Scientist: Which surface of the target does the binder cover?

Colleague: The target is a universal stress protein from Acidaminococcus. The minibinder lies along the edge of its C-terminal strand and covers the adjoining loops, the N-terminus and parts of the flanking helices. All structures and outcomes here are computed by a model, so they are plausible but have not been measured.

Scientist: Here is the target sequence: MFKKILVPVDGSSTSWRALETAKDLAVKYDGELIVAHIVQTYSSADLYINSLDQTAVAAENDQLTRIGSSVLDTARTKMEGFTGKVDYLMDVGHASDRIIELSKDKHADAIVIGSRGLSGIAEFFLGSVSSRVAQYAAVPVLIVK

And here is the 63-residue starting binder: ELIIPISSAKSLEEARDFLREFLEDNGGDFDNVPSEEDDDDRYQFEFRLPGSDIEEILVIPKQ

The predicted pose of the binder on its target:
Amino acid sequence: MFKKILVPVDGSSTSWRALETAKDLAVKYDGELIVAHIVQTYSSADLYINSLDQTAVAAENDQLTRIGSSVLDTARTKMEGFTGKVDYLMDVGHASDRIIELSKDKHADAIVIGSRGLSGIAEFFLGSVSSRVAQYAAVPVLIVK
Amino acid sequence: ELIIPISSAKSLEEARDFLREFLEDNGGDFDNVPSEEDDDDRYQFEFRLPGSDIEEILVIPKQ
């Protein structure tokens, strides 16, 4: 275990603590990291329900992608000095679903994930993404609070 | 280090044995694991690694 670790990041302080924990584990166990950011974009249902036009939705999705690229650039900076293999990727979709599928597709043997994301509610110990990943992943999940 | 990698556990005892080995490798203390849950599909453990006050949760799928 910890030979190939999937680390979802969203720019929150908890995601950066998860990245640091995953880095330390990869050093200890001679593992590699996959650092992933999931962009959740507007869907066809969102256009219908919210009466959004396609031009406004396209502009918003482009901004979300640029923010995601910035998150991954920050992750690269935080990973300076790590000598193991690190892959950075951006994926699109529902965050928990994509994280679970990426763990399978990339053959990760563990997921290290922050307990809450950018919208974390202080009263709850887990956010919806980390809770669903822990519930449905086929590999062990280490949640970093 | 870890002798037997685990992707899922057949029993609570197997999940506990993995956690114990993991904590020993990382200087942790299994005897002070704050909580332990055994639900339909998962084993769950809450603990702290040494040198950190940050709590962590390990969730291991059931086989």
């Amino acid at each position: 275990m910890f030979k190939k670790i999937l680390v979802p990041v969203d720019g929150s302080s908890t995601s950066w603590r998860a990245l640091e924990t995953a880095k330390d584990l990869a050093v200890k166990y001679d593992g590699e990291l996959i650092v992933a950011h999931i962009v959740q974009t507007y869907s066809s249902a969102d256009l219908y329900i919210n009466s959004l036009d396609q031009t406004a939705v396209a502009a918003e999705n482009d901004q979300l992608t640029r923010i995601g690229s910035s998150v991954l650039d920050t992750a690269r900076t935080k990973m300076e000095g790590f000598t193991g293999k690190v892959d950075y990727l951006m994926d699109v979709g529902h965050a928990s679903d994509r994280i679970i599928e990426l763990s399978k597709d990339k053959h990760a043997d563990a997921i290290v994930i922050g307990s809450r994301g950018l919208s974390g509610i202080a009263e709850f110990f887990l956010g919806s993404v980390s809770s669903r990943v822990a519930q449905y992943a086929a590999v062990p999940v280490l949640i970093v609070k | 280090e870890l002798i037997i990698p685990i992707s899922s556990a057949k029993s609570l005892e197997e999940a506990r044995d993995f956690l114990r080995e993991f904590l020993e490798d990382n200087g942790g203390d299994f005897d002070n694991v704050p909580s332990e849950e055994d639900d339909d599909d998962r084993y769950q453990f809450e603990f702290r690694l040494p040198g950190s006050d940050i709590e962590e949760i390990l969730v291991i799928p059931k086989q």

How do they fit together?

Colleague: The binder's third strand pairs with the target's, with backbone hydrogen bonds from binder E55, I57 and V59 to target K145, I143 and V141, respectively. The binder's first helix rests against target M1, F2, L25, K28 and Y29. Each trial makes one substitution in the incumbent, the best design so far, and only an improvement is carried forward.

Scientist: What happens with I57L, in the binder's third strand?

Colleague: Predicted affinity is lower. Isoleucine lies against target I143 and K145. Leucine keeps the backbone hydrogen bond and the contact with I143 but loses K145, and binder E55 also stops nestling against that lysine. Isoleucine branches close to the backbone, which probably suits both the strand and this spot better.

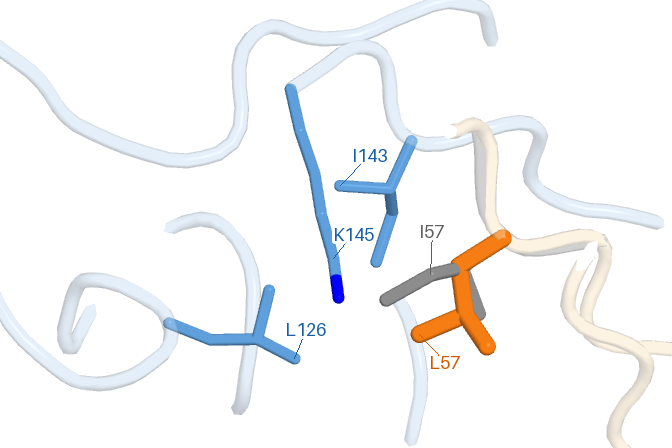
Close-up of I57L with target L126, I143 and K145, showing the old side chain in gray, the new one in orange and target residues in blue. Here and below, any dashes link polar atoms that lie close in one sampled model; only those that persist from model to model count as bonds in the text.

Scientist: And N26F, in the binder's first helix?

Colleague: It ranks about the same. Asparagine touches target K28 and hydrogen-bonds to Y29. Phenylalanine gives up that bond but lies against target L25, K28 and Y29, while binder F22 also reaches Y29. The added nonpolar contact may simply offset the lost polar one.

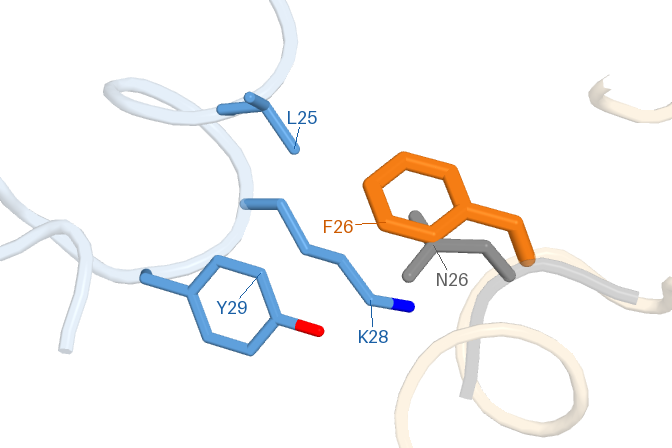
Close-up of N26F with target L25, K28 and Y29.

Scientist: What about P61Q, at the end of the binder's third strand?

Colleague: The predicted effect is strongly negative. Proline sits against the target loop of A138, V139 and P140, and with glutamine the model cannot place the binder reliably. I infer that this nonpolar patch suits a compact, rigid ring better than a longer polar side chain.

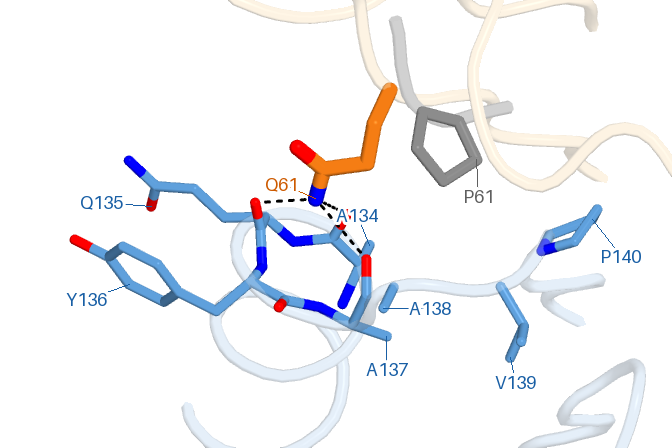
Close-up of P61Q with the target stretch from A134 to P140.

Scientist: How does P5I fare, in the binder's N-terminal loop?

Colleague: It ranks far worse. The proline only grazes target M1, yet the isoleucine variant has no dependable binding position. So faint a contact does not explain the loss. Proline restricts the backbone, so it may hold this loop in a shape that fits beside the target.

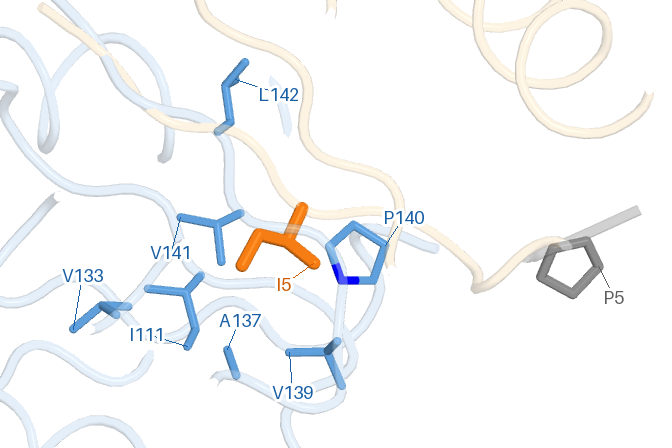
Close-up of P5I, with the variant laid onto the earlier design's pose, near target residues including V139, P140, V141 and L142.

Scientist: What does R42K do in the binder's second strand?

Colleague: Computed binding holds steady. Arginine hydrogen-bonds to the backbone of target A134, Q135 and A137 and leans on Q135 and Y136. Lysine keeps those bonds and the Q135 contact, though it loses Y136, and binder I57 loses its side-chain contact with target I143. Either positive group seems able to serve the backbone carbonyls where this target helix ends.

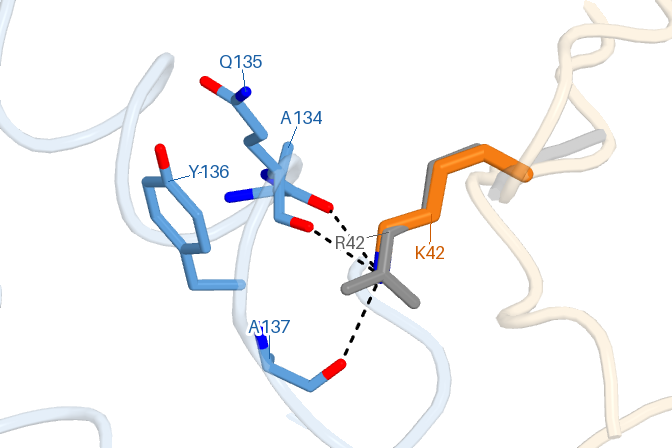
Close-up of R42K with target A134, Q135, Y136 and A137.

Scientist: And I6L, in the binder's N-terminal loop?

Colleague: The predicted effect is neutral. Both side chains merely brush target M1 and P140, so exchanging these similarly sized nonpolar residues changes little at the interface. The starting design remains the incumbent.

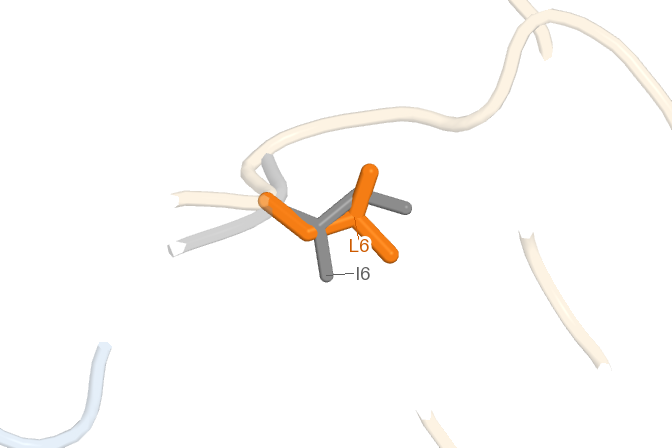
Close-up of I6L, with no target residue near enough to be drawn.

Scientist: What comes of E56Y, in the binder's third strand?

Colleague: Predicted affinity is higher. Glutamate makes only glancing contact with target T21, L142, I143 and V144, whereas tyrosine settles against T21, L142 and V144. A broad ring probably covers this largely nonpolar surface better than a carboxylate, which prefers water. Elsewhere, binder I3 replaces binder L2 against target Y29, and binder I54 loses contact with target K145. The design with Y56 becomes the incumbent.

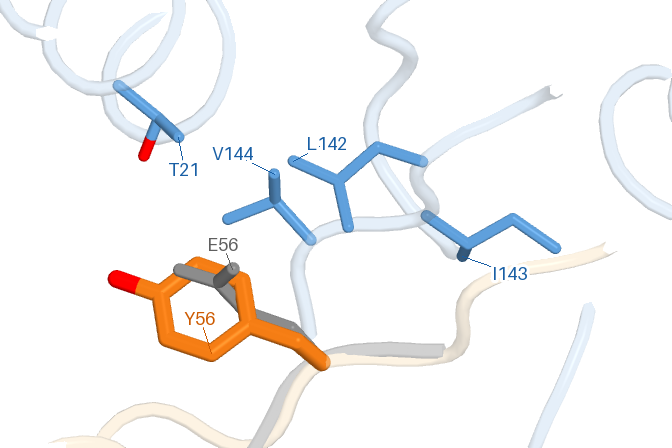
Close-up of E56Y with target T21, L142, I143 and V144.

Scientist: With that in place, how does N26L do?

Colleague: It ranks level with the incumbent. Leucine trades asparagine's contact with target K28 and hydrogen bond to Y29 for contact with target L25, while binder D25 comes up against Y29. Together with the phenylalanine result, this suggests that the position accepts either polar or nonpolar interactions.

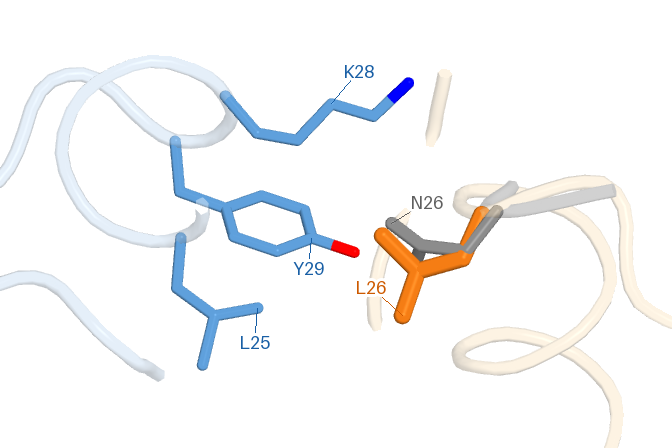
Close-up of N26L with target L25, K28 and Y29.

Scientist: What about F22Y, in the same binder helix?

Colleague: That variant is a poorer predicted binder. Both rings rest on target F2 and L25, but the surroundings shift. Binder I3 loses contact with target Y29 and binder N26 loses its hydrogen bond to it, although binder D25 gains contact with target K28. The added hydroxyl may be awkward to accommodate in this nonpolar spot, nudging the neighbors.

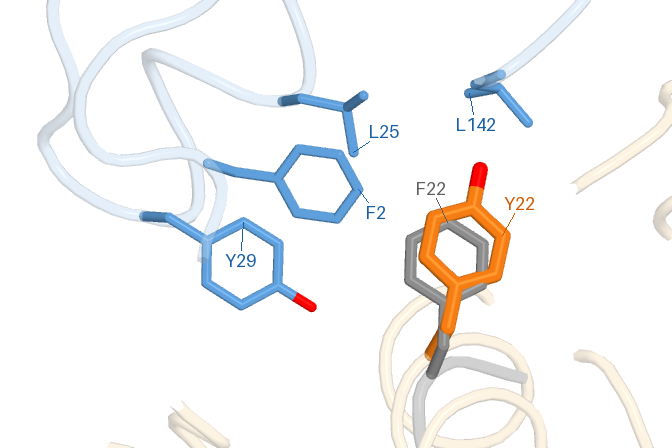
Close-up of F22Y with target F2, L25, Y29 and L142.

Scientist: What does E55R do, just before the binder's third strand?

Colleague: Predicted affinity is essentially unchanged. Glutamate forms a salt bridge with target K145, and arginine puts a like charge there instead. The backbone hydrogen bond and the side-chain contact with K145 both persist, so these probably matter more than the charge pairing.

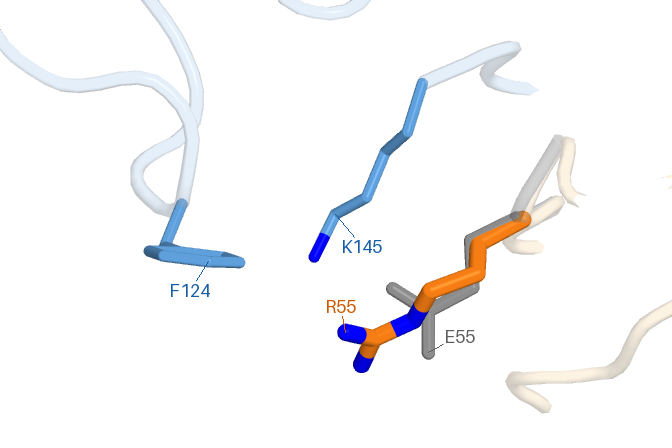
Close-up of E55R with target F124 and K145.

Scientist: And P61Y in the binder?

Colleague: Computed binding goes down sharply. Proline's fit against target A138, V139 and P140 gives way to a complex the model cannot settle on. Since both glutamine and tyrosine fare badly, proline's small size, its backbone constraint or both seem important.

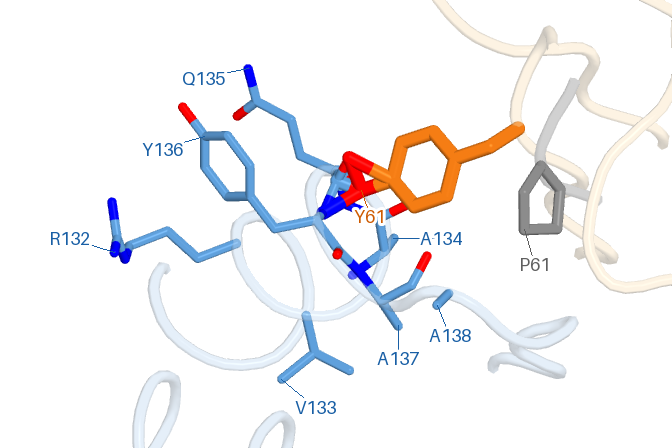
Close-up of P61Y with the target stretch from R132 to A138.

Scientist: How about S7K, in the binder's N-terminal loop?

Colleague: The ranking hardly moves. Serine skims target A138, V139 and P140, and the longer lysine makes firmer contact with V139. A flexible side chain at the rim may gain too little from that contact to matter.

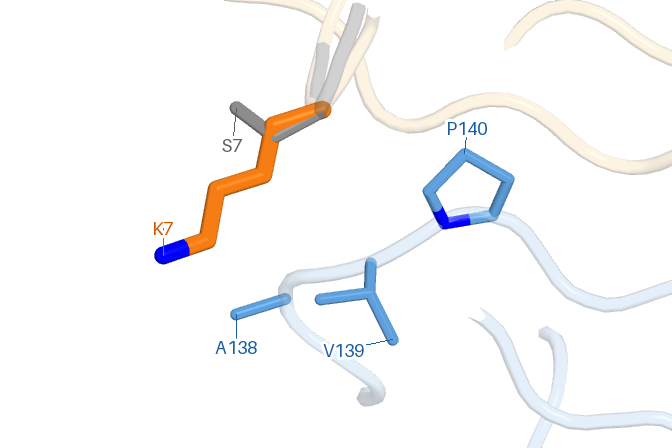
Close-up of S7K with target A138, V139 and P140.

Scientist: What happens with Y56F in the binder?

Colleague: It is an equally good predicted binder. Phenylalanine covers target T21, L142 and V144 just as tyrosine does. The earlier gain therefore seems to need no hydroxyl, only the ring in place of glutamate. The incumbent keeps Y56.

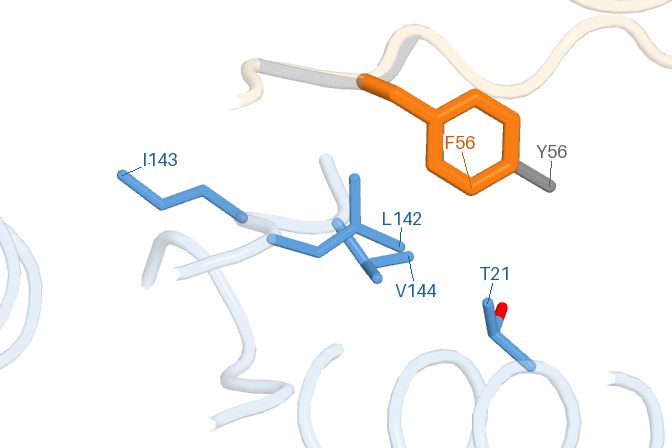
Close-up of Y56F with target T21, L142, I143 and V144.

Scientist: And S7M in the binder?

Colleague: Computed binding stays about where it is. Methionine reaches target D109 and V139, beyond serine's light touch on the target loop, while binder I3 loses target Y29. As with lysine, extra contact from this position brings no clear predicted benefit.

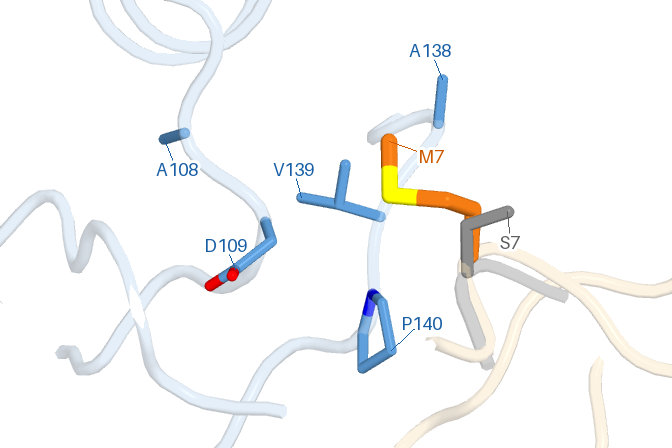
Close-up of S7M with target A108, D109, A138, V139 and P140.

Scientist: What about E55V in the binder?

Colleague: The predicted effect is negligible. Valine cannot form glutamate's salt bridge, but it keeps the backbone hydrogen bond to target K145 and still lies against it. Negative, positive and uncharged side chains all perform alike here, which again points to the backbone pairing.

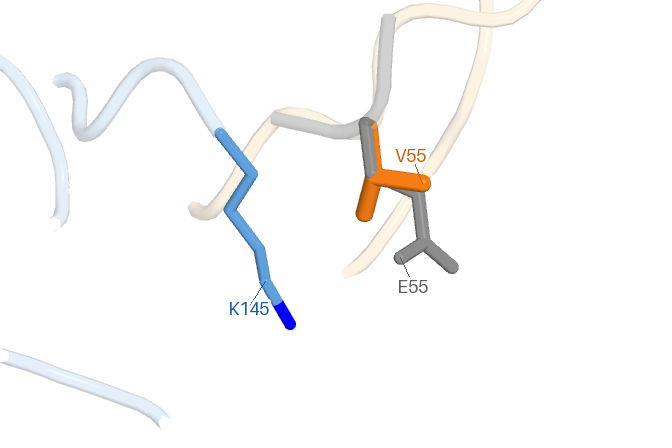
Close-up of E55V with target K145.

Scientist: How does P34E fare, in the binder's first strand?

Colleague: It ranks better and becomes the incumbent. Neither proline nor glutamate has a lasting contact with the target, so the contacts do not explain the gain. Glutamate restores a backbone NH and may suit the binder's own strand better, but that is conjecture.

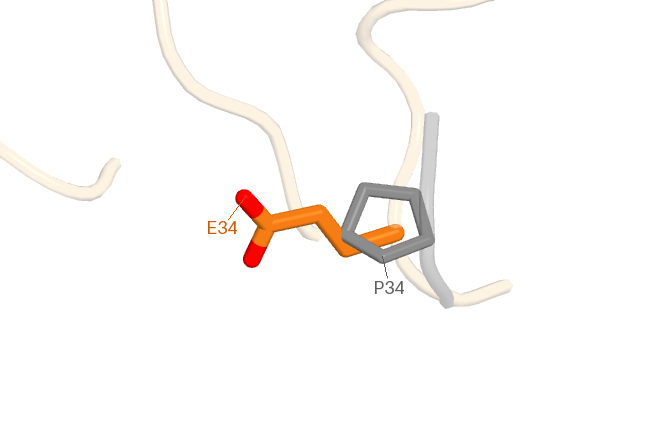
Close-up of P34E, with no target residue close enough to be shown.

Scientist: Which design is best overall?

Colleague: The one carrying E56Y and P34E. It ranks far better than the start, and its interface is predicted with confidence. The strand pairing persists, and binder Y56 rests on target L142 and V144. Its contact with target T21 is no longer evident, and binder R42 retains only its contact with target Q135.

The final sequence is: ELIIPISSAKSLEEARDFLREFLEDNGGDFDNVESEEDDDDRYQFEFRLPGSDIEYILVIPKQ

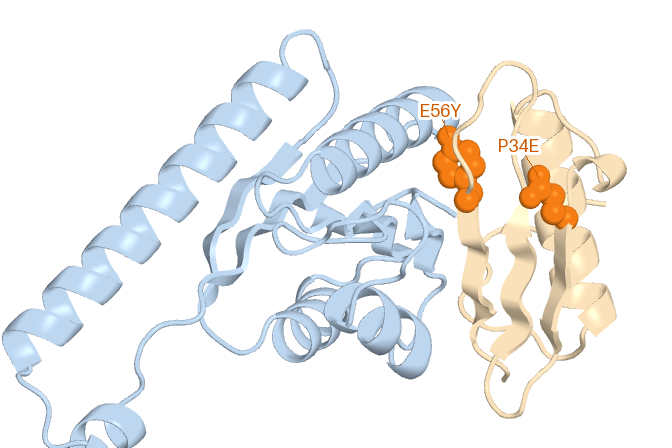
The whole final complex, with the target in pale blue, the binder in pale orange and the side chains changed by P34E and E56Y as orange spheres.

Scientist: So what does this target want from a binder?

Colleague: The predictions favor a strand that pairs with target V141, I143 and K145, with an aromatic ring at binder position 56 over target L142 and V144, and isoleucine rather than leucine at binder position 57. Binder L58 and V59 add nonpolar contact with target L142 and A134, though neither is varied here. The model also prefers binder P61 against the target's A138 to P140 loop, and binder F22, without a hydroxyl, against target F2 and L25.

Away from the main contacts, the predictions favor proline at binder position 5 and glutamate over proline at 34. Binder positions 6, 7, 26, 42 and 55 tolerate the substitutions tried, so added rim contacts or a salt bridge to target K145 offer little predicted gain. They argue most strongly against replacing binder P5 with isoleucine, or binder P61 with a larger side chain such as glutamine or tyrosine.